The target is a DUF7716 domain-containing protein from Pseudomonas: MAEKKWGGEMVVYENLDILISEFKSLDKFGTLFVNRVQWARYPADAQIFLLVGDDELEDLNDQGCPVLAAENDAEYLLDVELFQSVVELQIEKMPDSAVSDFIFSINYYLENDDFYAPH

The starting binder is a nanobody: QVQLVESGGGLVQAGGSLRLSCAASGFTFKHSILHWYRQAPGKEREWVAAIRLGGGSTHYADSVKGRFTISRDNAKNTVYLQMNSLKPEDTAVYYCNVVIRSPKGPNEQYWGQGTQVTVSA

In silico complex, binder last:
Amino acid sequence: MAEKKWGGEMVVYENLDILISEFKSLDKFGTLFVNRVQWARYPADAQIFLLVGDDELEDLNDQGCPVLAAENDAEYLLDVELFQSVVELQIEKMPDSAVSDFIFSINYYLENDDFYAPH
Amino acid sequence: QVQLVESGGGLVQAGGSLRLSCAASGFTFKHSILHWYRQAPGKEREWVAAIRLGGGSTHYADSVKGRFTISRDNAKNTVYLQMNSLKPEDTAVYYCNVVIRSPKGPNEQYWGQGTQVTVSA
């Protein structure tokens, strides 16, 4: 179940399954952020933070990280456009994909800078 | 090594145009964002525009929207700021800044040395 909280333009998704269910409606100019320990250990349950516009690009801390993301111990995961491409390709090749299949494809992209193409 | 070299600044009359360049090298563009900032004398540095180097998405401050266009030439590894309909209020030193993001590591930031833009009434 998606939980949306107003913090300027930040949107919080409770888990990856919710984010995937809404992937077509995400602002393509946005960027996704997560707590990296949570993503590494429990990627299906990690909260995902969506930031756009001034909150992503202007309001940055000294390390170039959005202040709103840093306040939530969240760091860069993936641009929304890249995320949408990963999800679209996975669905195209395997229409009955589970959350674990999407996690694999996302992590494949992060590791290889290339999309996973399920056969 | 990361290098950012700005050029294209100068003196121009109000209503005129300039094109700034930022030659950018020494890093992987895919997850990086290039920003233009400006700083007028006695004022704090102000964000102007951004481009995602991997995907080409662009964003602008309200004060320049519709007048400035940020773009990238992949063959030259150069990012441009086309500035049209210039106003005296646009007078500043313009800096390019890159934020190099990694899904698995810390961000890195680099700044150019700046190029002066002066818009006369």

Numbering runs sequentially along each chain, without an antibody scheme. On the target, the site combines the acidic residues Glu56, Asp79 and Asp113, packing surfaces at Phe29, Leu57, Tyr76 and Leu110, a helix bearing Arg36, and a loop spanning Asp62 to Gly64. All interfaces here are modelled, and all binding effects are predicted from them rather than measured. Each variant is compared with the parent sequence, the best design so far.

The first variant changes Arg52 to Gly in CDR2. The arginine forms salt bridges with the target's Glu56 and Asp79 and hydrogen-bonds to Thr31 and the Phe29 backbone. The predicted binding call is a large loss. No reliable pose emerges, probably because glycine leaves the acidic pair without one of its positive partners.

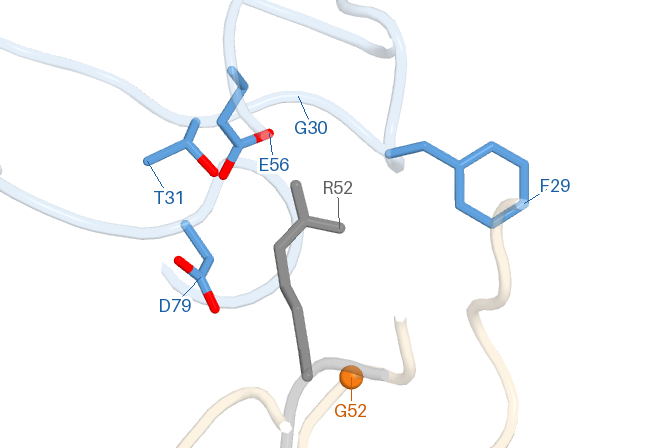
Arg52 to Gly is laid onto the parent's pose, with the old residue gray, the new one orange, and target Phe29, Gly30, Thr31, Glu56 and Asp79 blue. Here and below, any dashes link polar atoms that lie close in one sampled model; the text counts only contacts that most of the models share.

Ser102 to Pro alters a CDR3 residue whose backbone hydrogen-bonds to the target's Arg36. The computed verdict is destabilizing for binding. The nanobody cannot be placed with confidence, and proline's ring may distort this stretch of backbone.

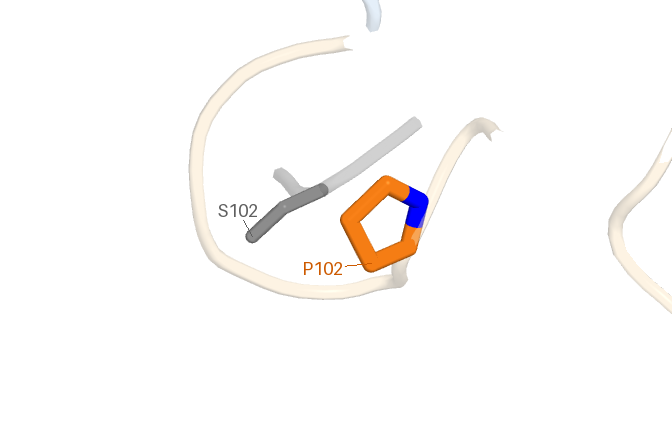
Ser102 to Pro is shown with no target residue near enough to draw.

Gly105 to Tyr changes another CDR3 residue that meets target Arg36 through its backbone. It is predicted to weaken binding. The binding mode is uncertain, but the loop may need glycine's small size or flexibility.

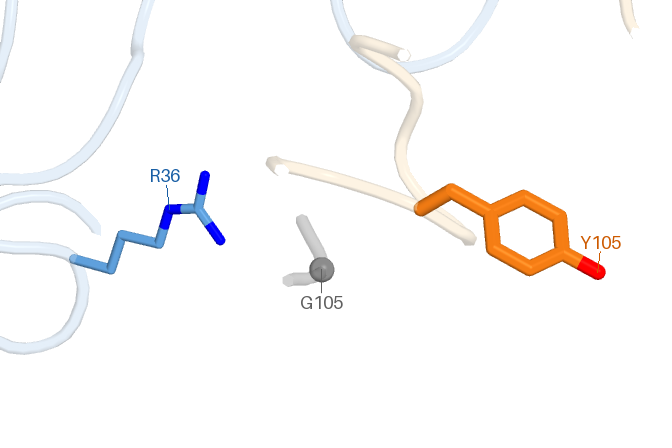
Gly105 to Tyr is laid onto the parent's pose beside target Arg36.

Arg52 to Tyr puts an aromatic ring in place of the charge facing target Glu56 and Asp79. Predicted affinity worsens sharply. No dependable pose results, suggesting that bulk and a hydroxyl group cannot replace a positive charge.

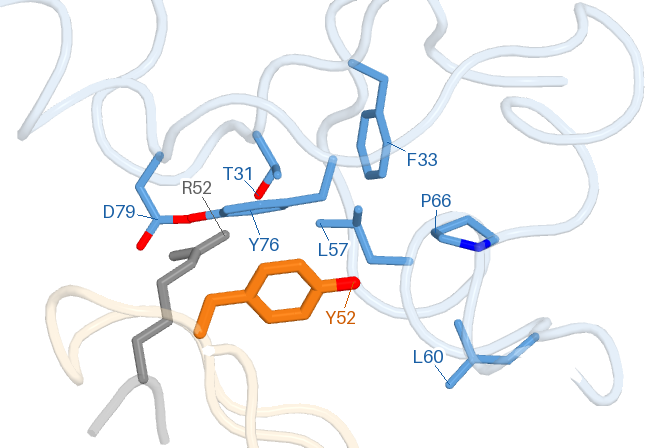
Arg52 to Tyr appears among target Thr31, Phe33, Leu57, Tyr76 and Asp79.

The next variant combines Ser102 to Phe, Pro103 to Tyr and Gln109 to Arg in CDR3. The serine and proline backbones bond to target Arg36, the proline rests against Tyr76 and Leu110, and the glutamine bonds to the Asp62 backbone. The computed call is a large loss of binding. With three changes and no trustworthy structure, none can be singled out.

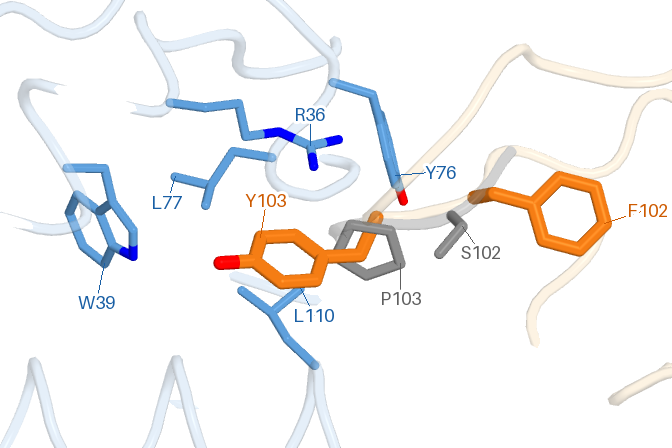
Pro103 to Tyr and Ser102 to Phe appear with target Arg36, Trp39, Tyr76, Leu77 and Leu110.

His35 to Pro, Arg52 to Lys and Val99 to Ala span all three CDRs. The histidine bonds to the target's Leu57 backbone, the arginine engages the acidic pair, and the valine grazes Gly64. The predicted verdict is strongly destabilizing for binding. The pose is unresolved. Proline could disturb the nanobody's backbone, though its effect is not isolated, and the starting design remains the parent sequence.

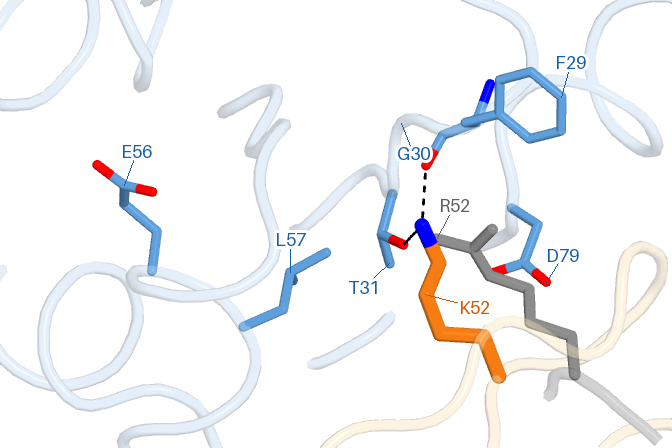
Arg52 to Lys is shown near target Phe29, Thr31, Glu56 and Asp79.

Ser57 to Tyr in CDR2 comes with Pro103 to Tyr and Lys104 to His. The serine touches target Phe29, the proline lies against Tyr76 and Leu110, and the lysine forms a salt bridge with Glu111. Together they are predicted to strengthen binding, and all three enter the parent sequence.

The binder's Tyr57 now reaches target Leu57 as well as Phe29. Its Tyr103 keeps the backbone bond to target Arg36 while nestling against Arg36, Trp39, Leu77 and Leu110, and its His104 trades the salt bridge for a bond to the Leu110 backbone. Elsewhere, binder Arg101 loses its salt bridge to target Asp79. Broader packing plausibly outweighs the lost charge pairs, although the credit belongs to the set.

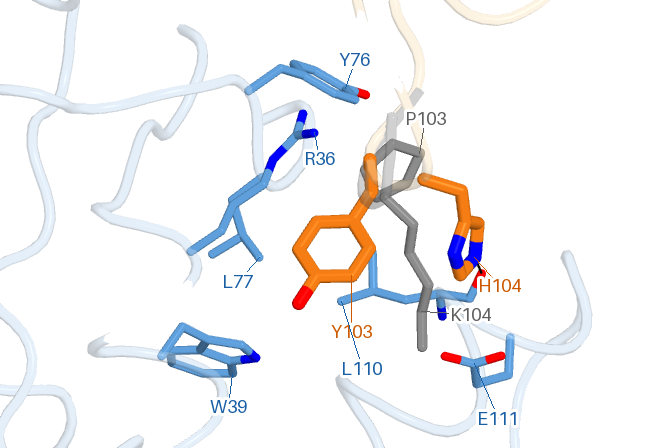
Pro103 to Tyr and Lys104 to His appear with target Arg36, Trp39, Leu77, Leu110 and Glu111.

Tyr57 to Trp, Ser102 to Ala and Tyr103 to Ile revisit the binder's contacts with target Phe29, Arg36 and the patch around Trp39. Expected affinity falls steeply. No convincing pose is found, so contacts cannot explain the drop, although a short, branched isoleucine may cover the patch poorly.

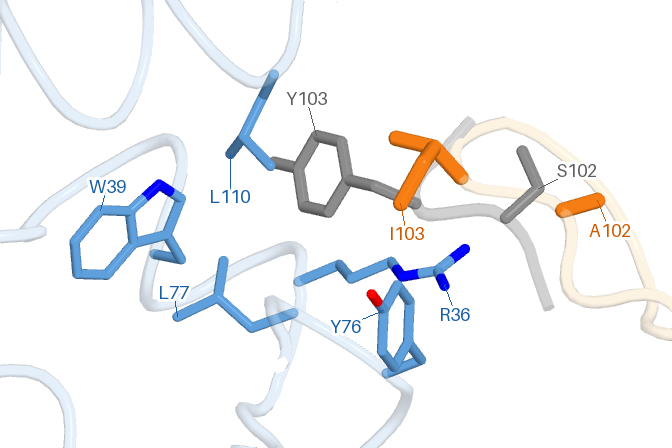
Tyr103 to Ile and Ser102 to Ala are laid onto the parent's pose near target Arg36, Trp39 and Leu110.

Gln109 to Leu replaces the binder side chain that hydrogen-bonds to the target's Asp62 backbone. The predicted binding call is a gain, and the change is carried forward. Leucine lies against target Gln63 and Gly64, while binder Arg101 regains its salt bridge with Asp79. A compact nonpolar contact may be worth more here than a hydrogen bond that competes with water.

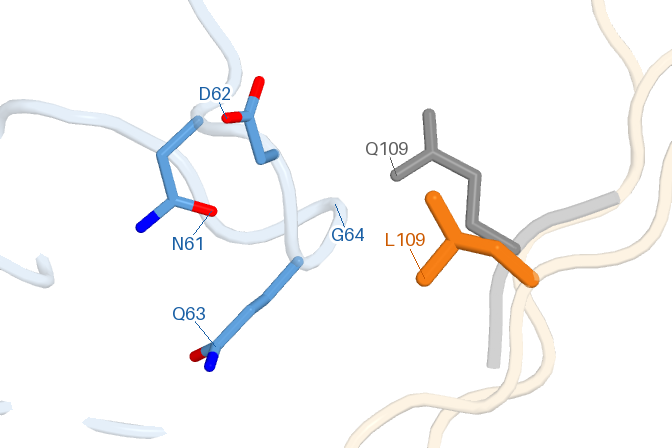
Gln109 to Leu is shown beside target Asn61, Asp62, Gln63 and Gly64.

Arg52 to Lys and Tyr57 to Asn both lie in CDR2. The arginine engages the target's acidic pair, Thr31 and the Phe29 and Gly30 backbones, while the tyrosine touches Phe29 and Leu57. The computed verdict is stabilizing for binding, and both join the parent sequence.

Lysine keeps those polar contacts and also leans on target Glu56, while asparagine still touches Phe29. Binder position 52 therefore seems to need a positive charge more than arginine itself, and position 57 can do without a ring. The earlier loss involving Lys52 may have come from its companion changes.

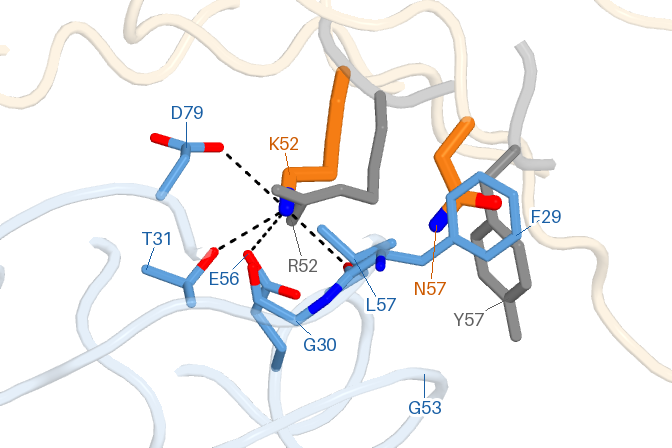
Arg52 to Lys and Tyr57 to Asn appear with target Phe29, Gly30, Thr31, Glu56, Leu57 and Asp79.

Ser102 to Asn and Leu109 to Phe alter binder residues that contact target Arg36 and the Gln63–Gly64 stretch, respectively. The pair is predicted to weaken binding greatly. Asparagine keeps the backbone bond, and phenylalanine shifts onto Asp62 and Gln63. The ring may fit less well, but these modest differences do not explain so large a loss.

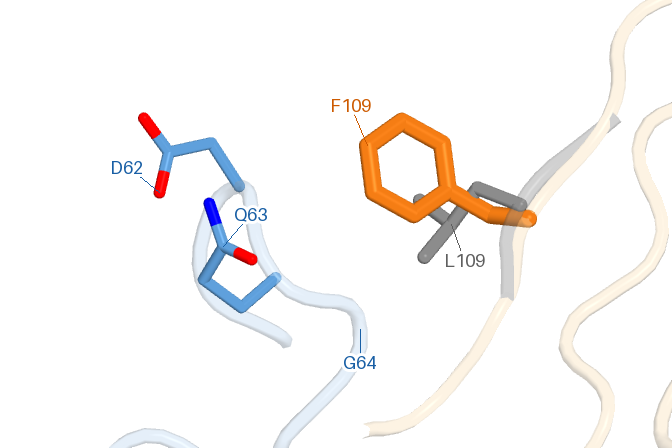
Leu109 to Phe is shown against target Asp62, Gln63 and Gly64.

Lys30 to Tyr changes a CDR1 residue that touches target Leu82, hydrogen-bonds to target Tyr109, and holds Asp113 through a salt bridge and a backbone bond. Modelled affinity worsens. Only the Leu82 contact survives, which suggests that lysine's charged tip matters here.

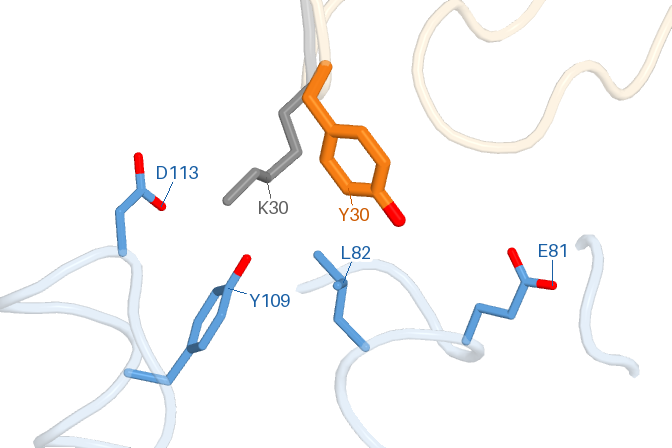
Lys30 to Tyr appears with target Glu81, Leu82, Tyr109 and Asp113.

Thr28 to Leu and His35 to Gln in CDR1 accompany Tyr103 to Met. The threonine brushes target Asp113, the histidine rests on Leu57, and the tyrosine covers the Trp39 patch. The computed binding call is a loss. Leucine remains marginal, glutamine only skims Leu57 and Leu60, and methionine keeps tyrosine's partners. Looser packing at binder position 35 or the missing ring at 103 could be responsible.

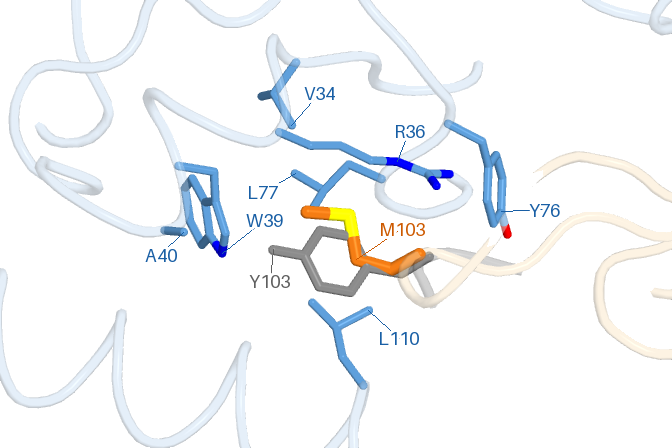
Tyr103 to Met is shown among target Arg36, Trp39, Tyr76, Leu77 and Leu110.

Tyr103 to Leu and Gly105 to Ala change two residues whose backbones bond to target Arg36, the first also covering the Trp39 patch. The predicted verdict is strongly destabilizing for binding. Both bonds persist, but leucine misses Trp39 and Leu77, and binder His104 loses its bond to target Leu110. Reduced packing and a less flexible loop may both contribute.

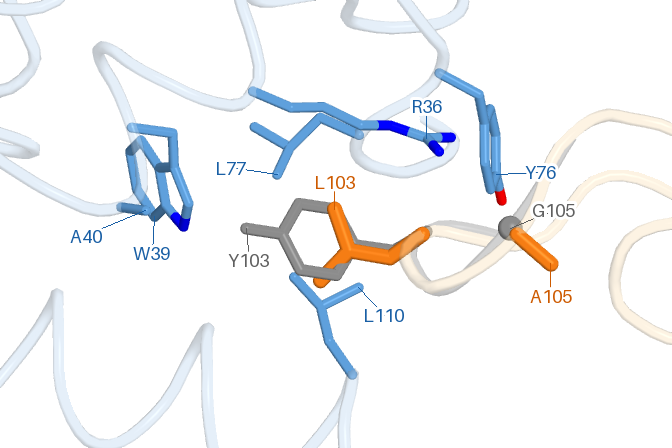
Tyr103 to Leu and Gly105 to Ala appear with target Arg36, Trp39, Leu77 and Leu110.

Arg101 to Ala, Gly105 to Ile and Leu109 to Asp all fall in CDR3. The arginine pairs with target Glu56 and Asp79 and lies on Tyr76, the glycine bonds to Arg36, and the leucine covers Gln63 and Gly64. The set is expected to weaken binding severely. No credible pose remains, perhaps partly because the binder becomes more negative against an acidic site.

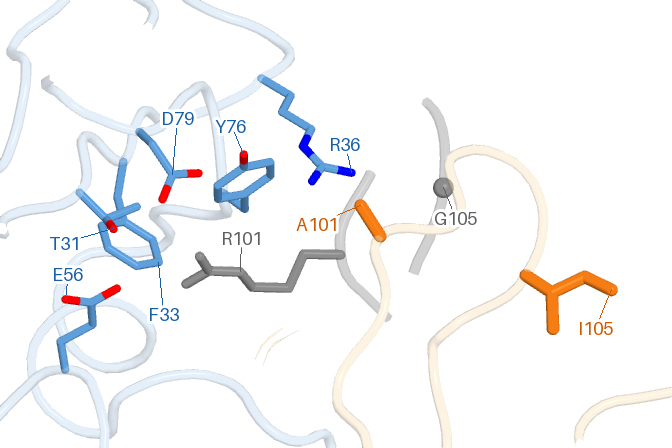
Arg101 to Ala and Gly105 to Ile are laid onto the parent's pose near target Arg36, Glu56, Tyr76 and Asp79.

Arg101 to Met and Leu109 to Thr again change the residues facing the target's acidic pair and Gln63–Gly64 stretch. Predicted affinity worsens markedly. Methionine retains the Tyr76 contact without the salt bridges, and threonine scarcely reaches the target loop. Lost charge and lost packing are both plausible causes.

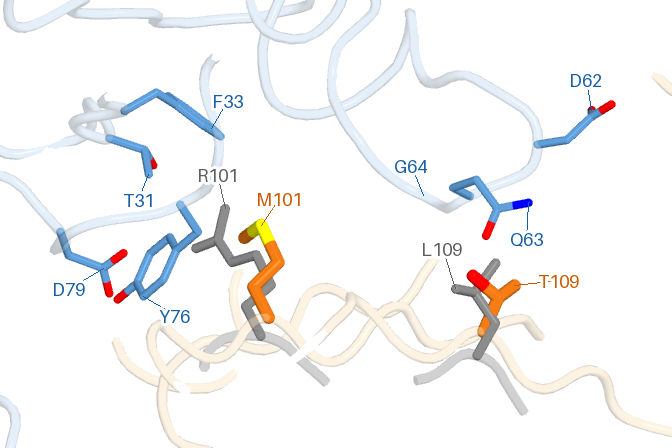
Arg101 to Met and Leu109 to Thr appear with target Asp62, Gln63, Gly64, Tyr76 and Asp79.

The best design overall carries Arg52 to Lys, Ser57 to Asn, Pro103 to Tyr, Lys104 to His and Gln109 to Leu. Its interface is modelled with confidence, and it is predicted to bind far better than the start.

Its sequence is: QVQLVESGGGLVQAGGSLRLSCAASGFTFKHSILHWYRQAPGKEREWVAAIKLGGGNTHYADSVKGRFTISRDNAKNTVYLQMNSLKPEDTAVYYCNVVIRSYHGPNELYWGQGTQVTVSA

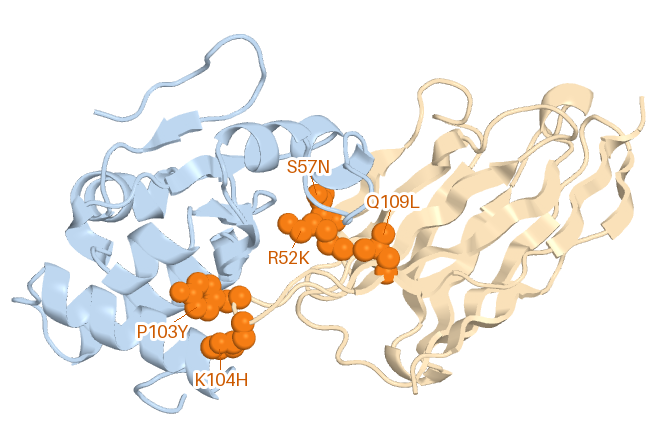
The final complex shows the target in pale blue and the binder in pale orange, with side chains that differ from the start as orange spheres.

For this target, the predictions favor positive side chains at binder positions 52 and 101, facing Glu56 and Asp79, and a lysine at 30, facing Asp113. They favor tyrosine at 103 over the target's Arg36, Trp39, Leu77 and Leu110, although that change is never tested alone, and a medium-sized nonpolar leucine at 109 against Gln63 and Gly64. The binder's Ile33, His35 and His59 supply packing around target Leu57.

The predictions also favor keeping the binder's Ser102 and Gly105, whose backbones hold target Arg36, since every variant that replaces either fares worse. The changes to avoid are those that remove charge opposite the acidic residues, crowd or stiffen this part of CDR3, or give up the packing at binder positions 103 and 109.